The target is a SiaC family regulatory phosphoprotein domain from Magnetospira sp., and the binder is an antibody Fv.

Target sequence: MDHRSGEQDAMDPLRIAATKNTPEVTFDFAANRFALCGKSYPEDARSFYDPLLEKLHRHFEPSNSGDVVFDIDLTVFDSSTTRVLADLFEVLDVAGARGMTVALHWACGKGDEDLKEKGVTLAEEMTFANFTLRRKEDSAPQDGA

Starting binder: VH: QVQLQESGPGLVAPSQSLSITCTVSGFSLSSNGVNWVRQPPGKGLEWLGMILNDGSTSYNSALKSRLSISKDNSKSQVFLKMNSLHTDDTARYYCARLGFIGMGYWGQGTTVTVSS VL: DIVLTQSPASLSASVGETVTITCRASGNIRTVLAWYQQKQGKSPQLLVYYASYLADGVPSRFSGSGSGTQYSLKINSLQPDDFGSYYCQHFRKNTFTFGGGTKLEIK

Computed backbone of the complex, before any changes:
Amino acid sequence: MDHRSGEQDAMDPLRIAATKNTPEVTFDFAANRFALCGKSYPEDARSFYDPLLEKLHRHFEPSNSGDVVFDIDLTVFDSSTTRVLADLFEVLDVAGARGMTVALHWACGKGDEDLKEKGVTLAEEMTFANFTLRRKEDSAPQDGA
Amino acid sequence: QVQLQESGPGLVAPSQSLSITCTVSGFSLSSNGVNWVRQPPGKGLEWLGMILNDGSTSYNSALKSRLSISKDNSKSQVFLKMNSLHTDDTARYYCARLGFIGMGYWGQGTTVTVSS
Amino acid sequence: DIVLTQSPASLSASVGETVTITCRASGNIRTVLAWYQQKQGKSPQLLVYYASYLADGVPSRFSGSGSGTQYSLKINSLQPDDFGSYYCQHFRKNTFTFGGGTKLEIK
């Protein structure tokens, strides 16, 4: 029987250009591919990130299956962003617990043990989503200074 | 449109087993999970357990020894079985779609009375 | 593991009043809390998720708030259709727990 679940109205792709203080955001809801790239020390982290988290909540609600890829490539971020990332990691782990296959990639540069440790610490309680370190020494240089 | 409907026996004797069927439409059980919740008369909601798209299950720990949840994807049906019934198991039994944010879609529920 | 304690267990109010219902968790639940409304004779309906986000179609006179172990549901300007029972609910990733409920009655 041909019944459409609630996925007929996948949200339009969201692209936010990077600024000095905020990352580039690329959310392709139809493809289940999501990325944050750049630097993050916004004046108000919740104003920037909460709308993104709400869109993810809405996107995941009508489906408990599918393959999600989330790439996080933040070269510099502040403590307010760390709290948001903890919330994001929880969102992704719940999506996995609900039956989605979720891959979370954490990019860090060669020799950047502090950034690596931050990602590992954020993922410490992650059980259902698949956290993977992605070392940038295998890719073109992306200098965020 | 998402719908769930429970069908159960109505009246069951103590020490027997309860079987309830949840028939779903508007979504696929191969892609979605389902919860079971009950409500004794005049009392609150109690989560019983769930079944995921891949068939794996999770149960309320207090009731786990008596519960079994299964499904048939091709029939769009989820099954709840509870063994060793007591009169305290008298309740309205609901199935609800497992959503990311909670249980947004519920069946109307079916009343089961456990009485001799 | 987490126990949710709702208060009050029941309360009476008039149309037009503002009421607040609380839910206390036995441990930090990091805003992973939902609120449900159940009108008499009906199935529960989701009102709020992640402590403060309104579900689709829920009027803005409902609002949720809280953090840590303390959470609240506020209903401004009660309407006749708002009377019924309210349940908070927490989920760990693969288990769910309901509070004991709050019955809201017309005065």
């Amino acid at each position: 029987m041909d019944h459409r679940s609630g996925e007929q109205d996948a949200m339009d792709p969201l692209r936010i250009a990077a600024t000095k203080n905020t990352p580039e955001v690329t959310f392709d809801f139809a493809a289940n591919r999501f990325a944050l790239c750049g630097k993050s020390y916004p004046e108000d982290a919740r104003s920037f990130y909460d709308p993104l988290l709400e869109k993810l909540h809405r996107h995941f609600e009508p489906s408990n299956s599918g393959d999600v890829v989330f790439d996080i490539d933040l070269t510099v971020f502040d403590s307010s962003t760390t709290r948001v990332l903890a919330d994001l990691f929880e969102v992704l782990d719940v999506a996995g617990a609900r039956g989605m296959t979720v891959a979370l990639h954490w990019a860090c540069g060669k020799g950047d043990e502090d950034l690596k440790e931050k990602g590992v610490t954020l993922a410490e309680e992650m059980t259902f989503a698949n956290f993977t370190l992605r070392r940038k020494e295998d890719s073109a240089p992306q200098d965020g200074a | 449109q998402v719908q769930l409907q429970e069908s159960g026996p109505g009246l069951v004797a103590p020490s027997q087993s309860l079987s309830i069927t949840c028939t779903v439409s508007g979504f696929s059980l191969s892609s979605n999970g389902v919860n079971w919740v009950r409500q004794p008369p005049g009392k609150g909601l109690e989560w019983l357990g769930m079944i995921l798209n891949d068939g794996s299950t999770s149960y309320n720990s207090a009731l786990k020894s008596r519960l079994s949840i299964s499904k048939d994807n091709s029939k769009s049906q989820v099954f709840l079985k509870m063994n060793s019934l007591h009169t305290d198991d008298t309740a309205r039994y609901y199935c609800a779609r497992l959503g990311f944010i909670g249980m947004g879609y519920w069946g109307q529920g079916t009343t089961v009375t456990v009485s001799s | 593991d987490i126990v949710l304690t709702q208060s009050p267990a029941s309360l009476s109010a008039s149309v037009g009043e503002t009421v607040t219902i609380t839910c206390r968790a036995s441990g930090n639940i990091r805003t992973v809390l939902a609120w449900y409304q159940q009108k008499q004779g009906k199935s529960p309906q989701l009102l709020v998720y992640y402590a403060s986000y309104l579900a689709d179609g829920v009027p803005s006179r409902f609002s949720g708030s809280g953090s840590g172990t303390q959470y609240s549901l506020k209903i401004n300007s009660l309407q006749p259709d708002d009377f019924g029972s309210y349940y908070c609910q927490h989920f760990r990733k693969n288990t769910f727990t309901f509070g004991g409920g709050t019955k809201l009655e017309i005065k």

The site is a largely helical surface with a hydrophobic patch around H57, F60, V91, V94 and A95. Nearby lie R98, the P62 to S65 loop, and the acidic E90, D93 and E125. The prefixes H: and L: mark the binder's heavy and light chains, and unprefixed residues are the target's. Numbering is sequential along each chain.

All structures and effects on binding are computed, not measured. Each mutant is built on and compared with the incumbent, the best design so far.

Could H:G102->R/L:F91->L boost binding? No, predicted binding falls sharply, and the starting design remains the incumbent. L:F91 in CDR-L3 rests against V94 and R98, while H:G102 in CDR-H3 makes no lasting contact. The mutant cannot be placed reliably on the target. Losing the ring or crowding the loop with arginine could each be responsible.

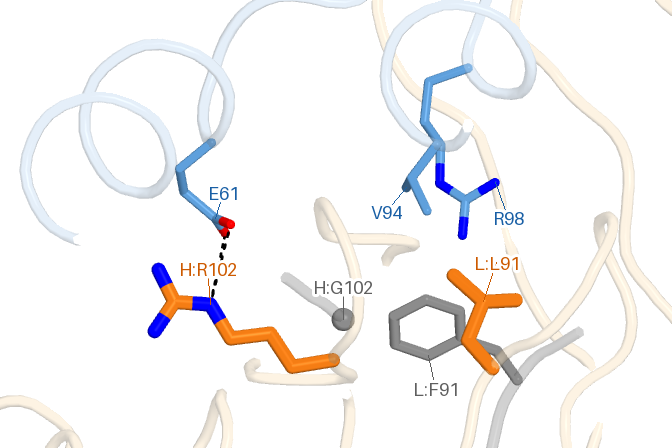
L:F91->L and H:G102->R near E61, V94 and R98, with old side chains gray, new ones orange and target residues blue. The close-ups each come from a single predicted structure, whose polar contacts are dashed; the text counts only contacts that most of the models share.

Is H:F100->H/L:Y53->F beneficial, detrimental or neutral? Beneficial, by prediction, and it becomes the incumbent. In CDR-H3, histidine keeps the phenylalanine's contacts with H57, F60, V91, V94 and A95, and its backbone hydrogen bond to E61. In CDR-L2, L:F53 adds D50 and L53 to the tyrosine's contacts with E54 and H57. Dropping the hydroxyl may let the ring lie closer along this helix, though neither change is tested alone.

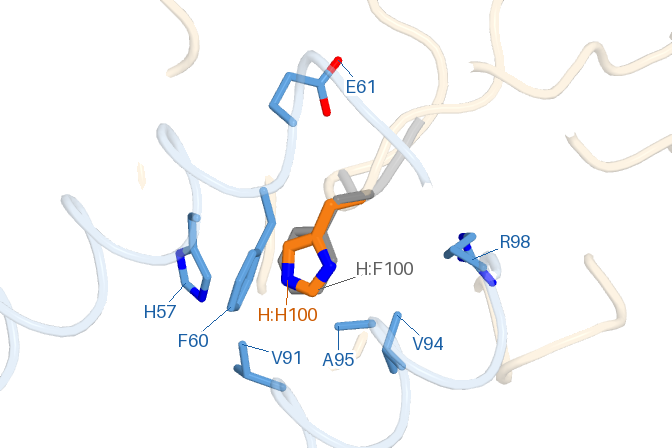
H:F100->H among H57, F60, V91, V94 and A95.

Should we expect H:N32->Y/H:N53->H to keep, gain or lose binding? It likely gains, and both changes are carried forward. H:N32 in CDR-H1 only grazes the target loop, whereas tyrosine reaches E61 and P62; aromatic rings often sit well against proline. In CDR-H2, H:H53 trades a hydrogen bond to the N64 backbone for one to the R98 backbone, and touches S63 and G99. The binder shifts, and H:S31 now pairs with the S63 backbone.

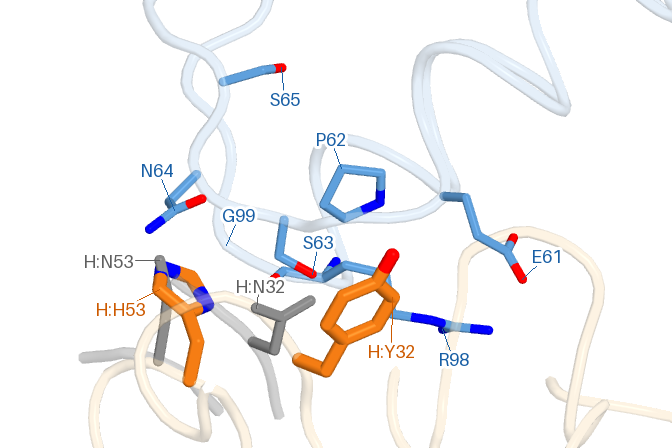
H:N32->Y and H:N53->H beside E61, P62, S63, N64, R98 and G99.

Could H:R97->D/L:Y50->I/L:R92->F strengthen binding? No, it likely weakens it greatly and is discarded. In the incumbent, H:R97 brushes E61, L:Y50 leans on H57, and L:R92 forms a salt bridge with E125. No dependable model of the mutant complex emerges. Removing positive charges beside acidic residues, and adding a negative one, plausibly hurts, as may losing the ring.

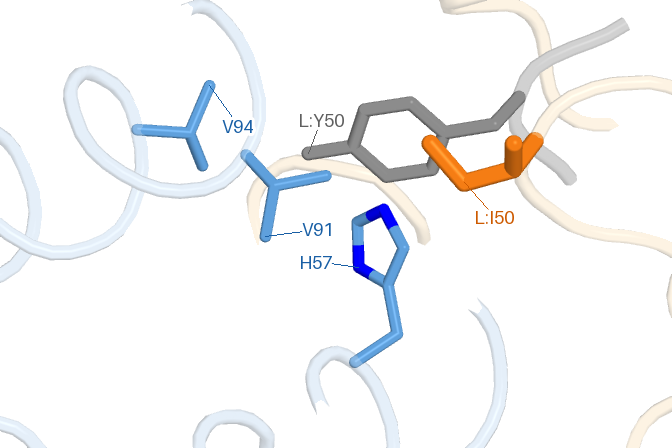
L:Y50->I near H57, V91 and V94.

Which label fits H:Y32->T/L:V32->I/L:F91->H: beneficial, detrimental or neutral? Strongly detrimental in the prediction, so the incumbent stays. Threonine gives up the tyrosine's packing on E61 and P62, and H:S31 slips from the S63 backbone back to N64. L:I32 touches E90 as valine does, while L:H91 keeps V94 and hydrogen bonds to R98. The loosened hold on the loop is the most visible cost.

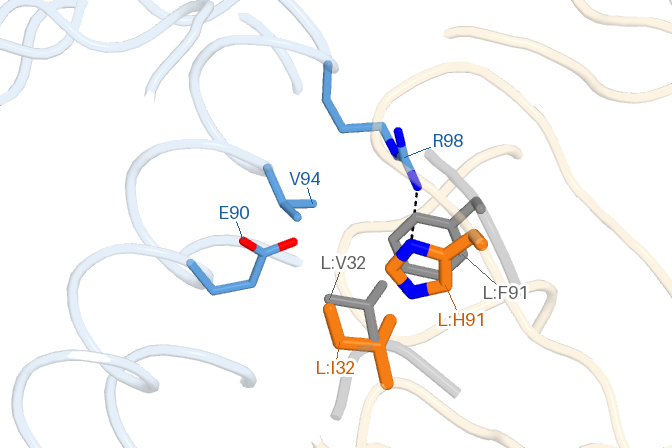
L:F91->H and L:V32->I beside E90, V94 and R98.

Is H:Y32->N/H:H100->F/L:F96->I expected to keep, gain or lose binding? It likely loses a great deal and is dropped. Asparagine barely reaches the target loop. Phenylalanine still fills the hydrophobic patch, but lacks the hydrogen bonds that H:H100 makes in this incumbent to H57, E61 and the V91 backbone. L:I96 loses only a faint touch on R98, so the heavy-chain changes look the likelier causes.

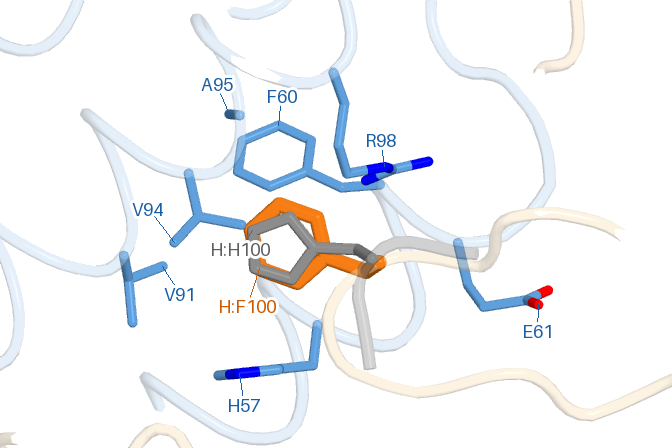
H:H100->F among H57, F60, E61, V91, V94 and R98.

Might H:L98->V/L:Y49->N improve binding? No, predicted binding declines, and the incumbent stands. Valine in CDR-H3 still contacts R98. At framework position L:49, asparagine still touches H57 and adds a hydrogen bond to it. However, L:Y50 leaves H57, and H:H100 and H:I101 loosen their hold on E61. The smaller side chains may support these neighbours less well.

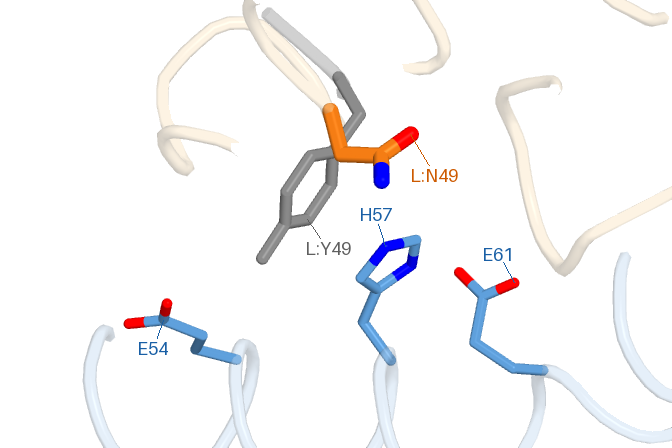
L:Y49->N near E54, H57 and E61.

Would you call H:G26->N/L:T31->R/L:F96->I beneficial, detrimental or neutral? It is predicted to be beneficial and becomes the incumbent. L:T31 in CDR-L1 scarcely reaches D87, but the longer, positive arginine forms a salt bridge with it, despite coming close to the like-charged R46. L:R30 also pairs with E125. Neither H:N26 nor L:I96 holds a steady contact, making L:R31 the most plausible, though unproven, source of the gain.

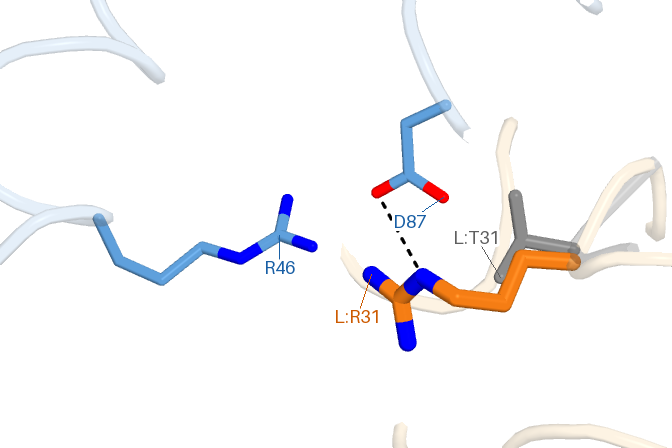
L:T31->R beside D87 and R46.

Will L:F53->Y/L:K93->R keep, gain or lose binding? A large loss is predicted, and neither change is kept. The tyrosine hydrogen bonds to D50 but leaves L53. In CDR-L3, L:K93 makes a salt bridge with D93, hydrogen bonds to the E125 backbone and lies against F128; arginine keeps only the F128 contact. Its charge is the same, but its broader tip may fit less well.

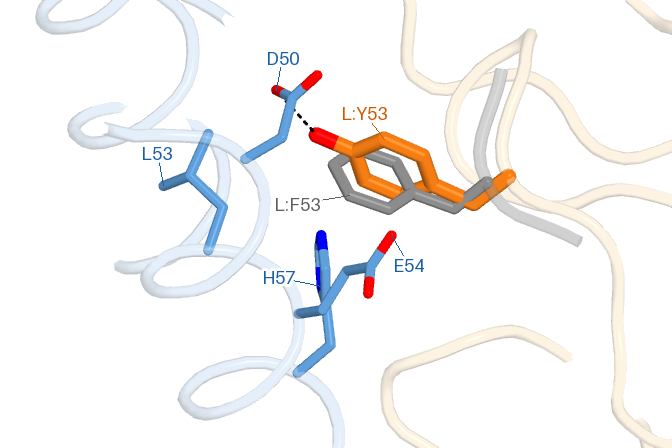
L:F53->Y beside D50, L53, E54 and H57.

Could H:Y32->V/L:N94->G tighten binding? No, it likely weakens it severely, leaving the incumbent in place. Valine only skims the loop where tyrosine covers E61 and P62, and H:S31 again moves its backbone bond from S63 to N64. Glycine removes the contact of L:N94 with F128. Packing is thus lost on both sides of the site.

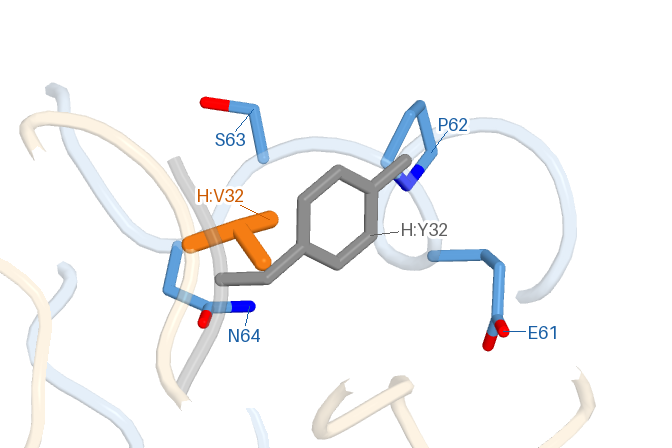
H:Y32->V near E61, P62, S63 and N64.

Is H:N26->F/H:Y32->V best described as beneficial, detrimental or neutral? Detrimental, as modelled, so it is set aside. Position H:26 makes no stable contact with either side chain. Valine again forfeits the packing on E61 and P62, and H:S31 slips as before, which points to the missing tyrosine. The drop is smaller than when valine accompanies L:N94->G, hinting that the F128 contact also matters.

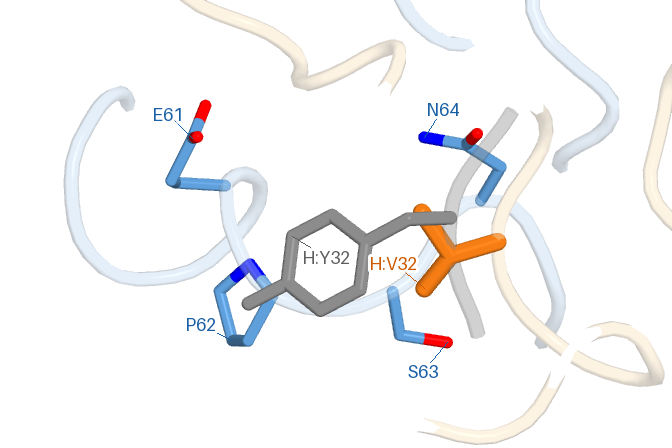
H:Y32->V facing the target loop at E61, P62, S63 and N64.

Is L:R31->P/L:Y50->N/L:D56->M likely to keep, gain or lose binding? It likely loses heavily and is not carried forward. Proline removes the salt bridge with D87 and may constrain CDR-L1. L:N50 still touches H57 but, unlike tyrosine, does not reach V91, and L:F53 loses H57. Position L:56 has no steady contact either way, so the other changes probably explain the loss.

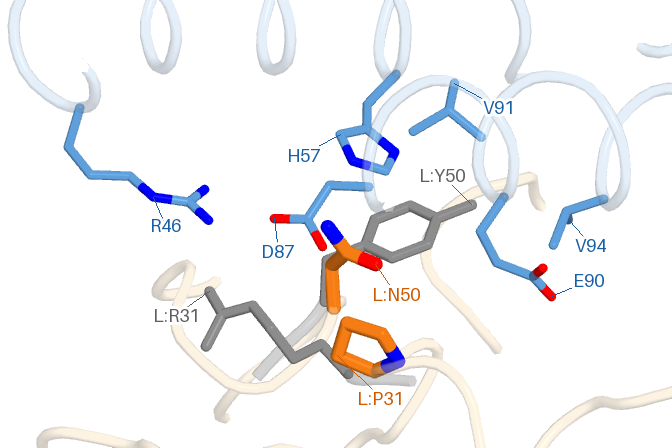
L:Y50->N and L:R31->P near R46, H57, D87 and V91.

Can H:H100->F/L:F53->Y raise affinity? No, predicted affinity drops steeply, and the incumbent holds. Phenylalanine keeps the hydrophobic contacts and backbone bonding to E61. Tyrosine hydrogen bonds to D50 but leaves H57, and H:H53 loses its bonds to the S63 and R98 backbones. This reversal confirms the preference for the H:H100 and L:F53 pair without separating them, and local contacts explain little of its size.

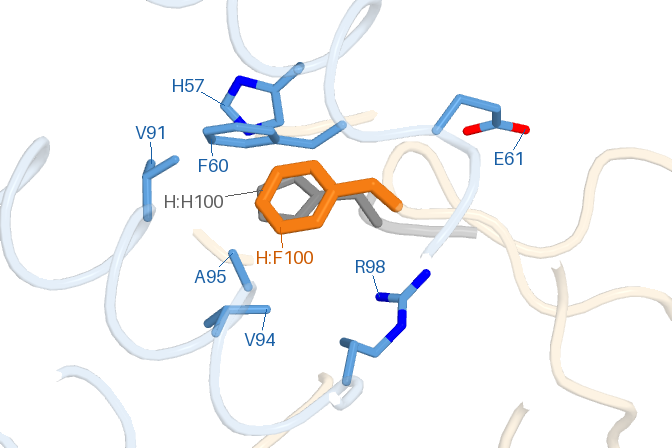
H:H100->F against H57, F60, E61, V91, V94 and A95.

Does H:Y32->W/H:L52->Y/L:F53->Y count as beneficial, detrimental or neutral? It is computed to be highly detrimental and is rejected. Tryptophan preserves the packing on E61 and P62, and L:Y53 keeps its neighbours while hydrogen bonding to D50. In CDR-H2, H:Y52 abandons the leucine's contact with R98 and just brushes A97. H:L98 also stops packing against R98, and L:K93 loses D93. The bulkier H:Y52 may disturb the fit, but the blame cannot be assigned to one change.

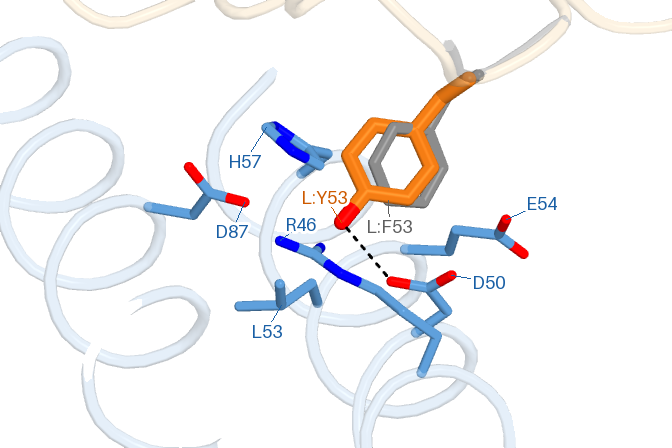
L:F53->Y along D50, L53, E54 and H57.

The best design overall carries H:G26->N/H:N32->Y/H:N53->H/H:F100->H/L:T31->R/L:Y53->F/L:F96->I. It is predicted to bind far better than the start, through a confidently modelled interface.

Final binder: VH: QVQLQESGPGLVAPSQSLSITCTVSNFSLSSYGVNWVRQPPGKGLEWLGMILHDGSTSYNSALKSRLSISKDNSKSQVFLKMNSLHTDDTARYYCARLGHIGMGYWGQGTTVTVSS VL: DIVLTQSPASLSASVGETVTITCRASGNIRRVLAWYQQKQGKSPQLLVYYASFLADGVPSRFSGSGSGTQYSLKINSLQPDDFGSYYCQHFRKNTITFGGGTKLEIK

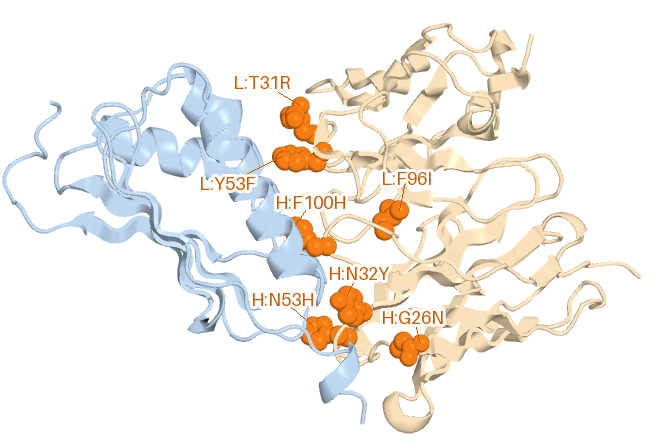
The whole final complex, with the target pale blue, the binder pale orange and side chains that differ from the start as orange spheres.

For this target, the predictions favor histidine at H:100 in the patch formed by H57, F60, V91, V94 and A95, together with phenylalanine at L:53 along the D50 to H57 helix. Around them, the best design keeps aromatic rings at L:49, L:50 and L:91, and leucines at H:52 and H:98 against R98. The target loop is best held by tyrosine at H:32 over E61 and P62, with H:S31 and H:H53 bonding to its backbone. The acidic rim suits positive side chains: L:R31 for D87, L:R30 and L:R92 for E90 and E125, and lysine at L:93 for D93.

The predictions disfavor small side chains at H:32, tyrosine at L:53, phenylalanine at H:100, and removing the rings or positive charges above, although every such change is tested alongside others. An added hydrogen bond is no guarantee of better predicted binding, especially where packing is lost nearby.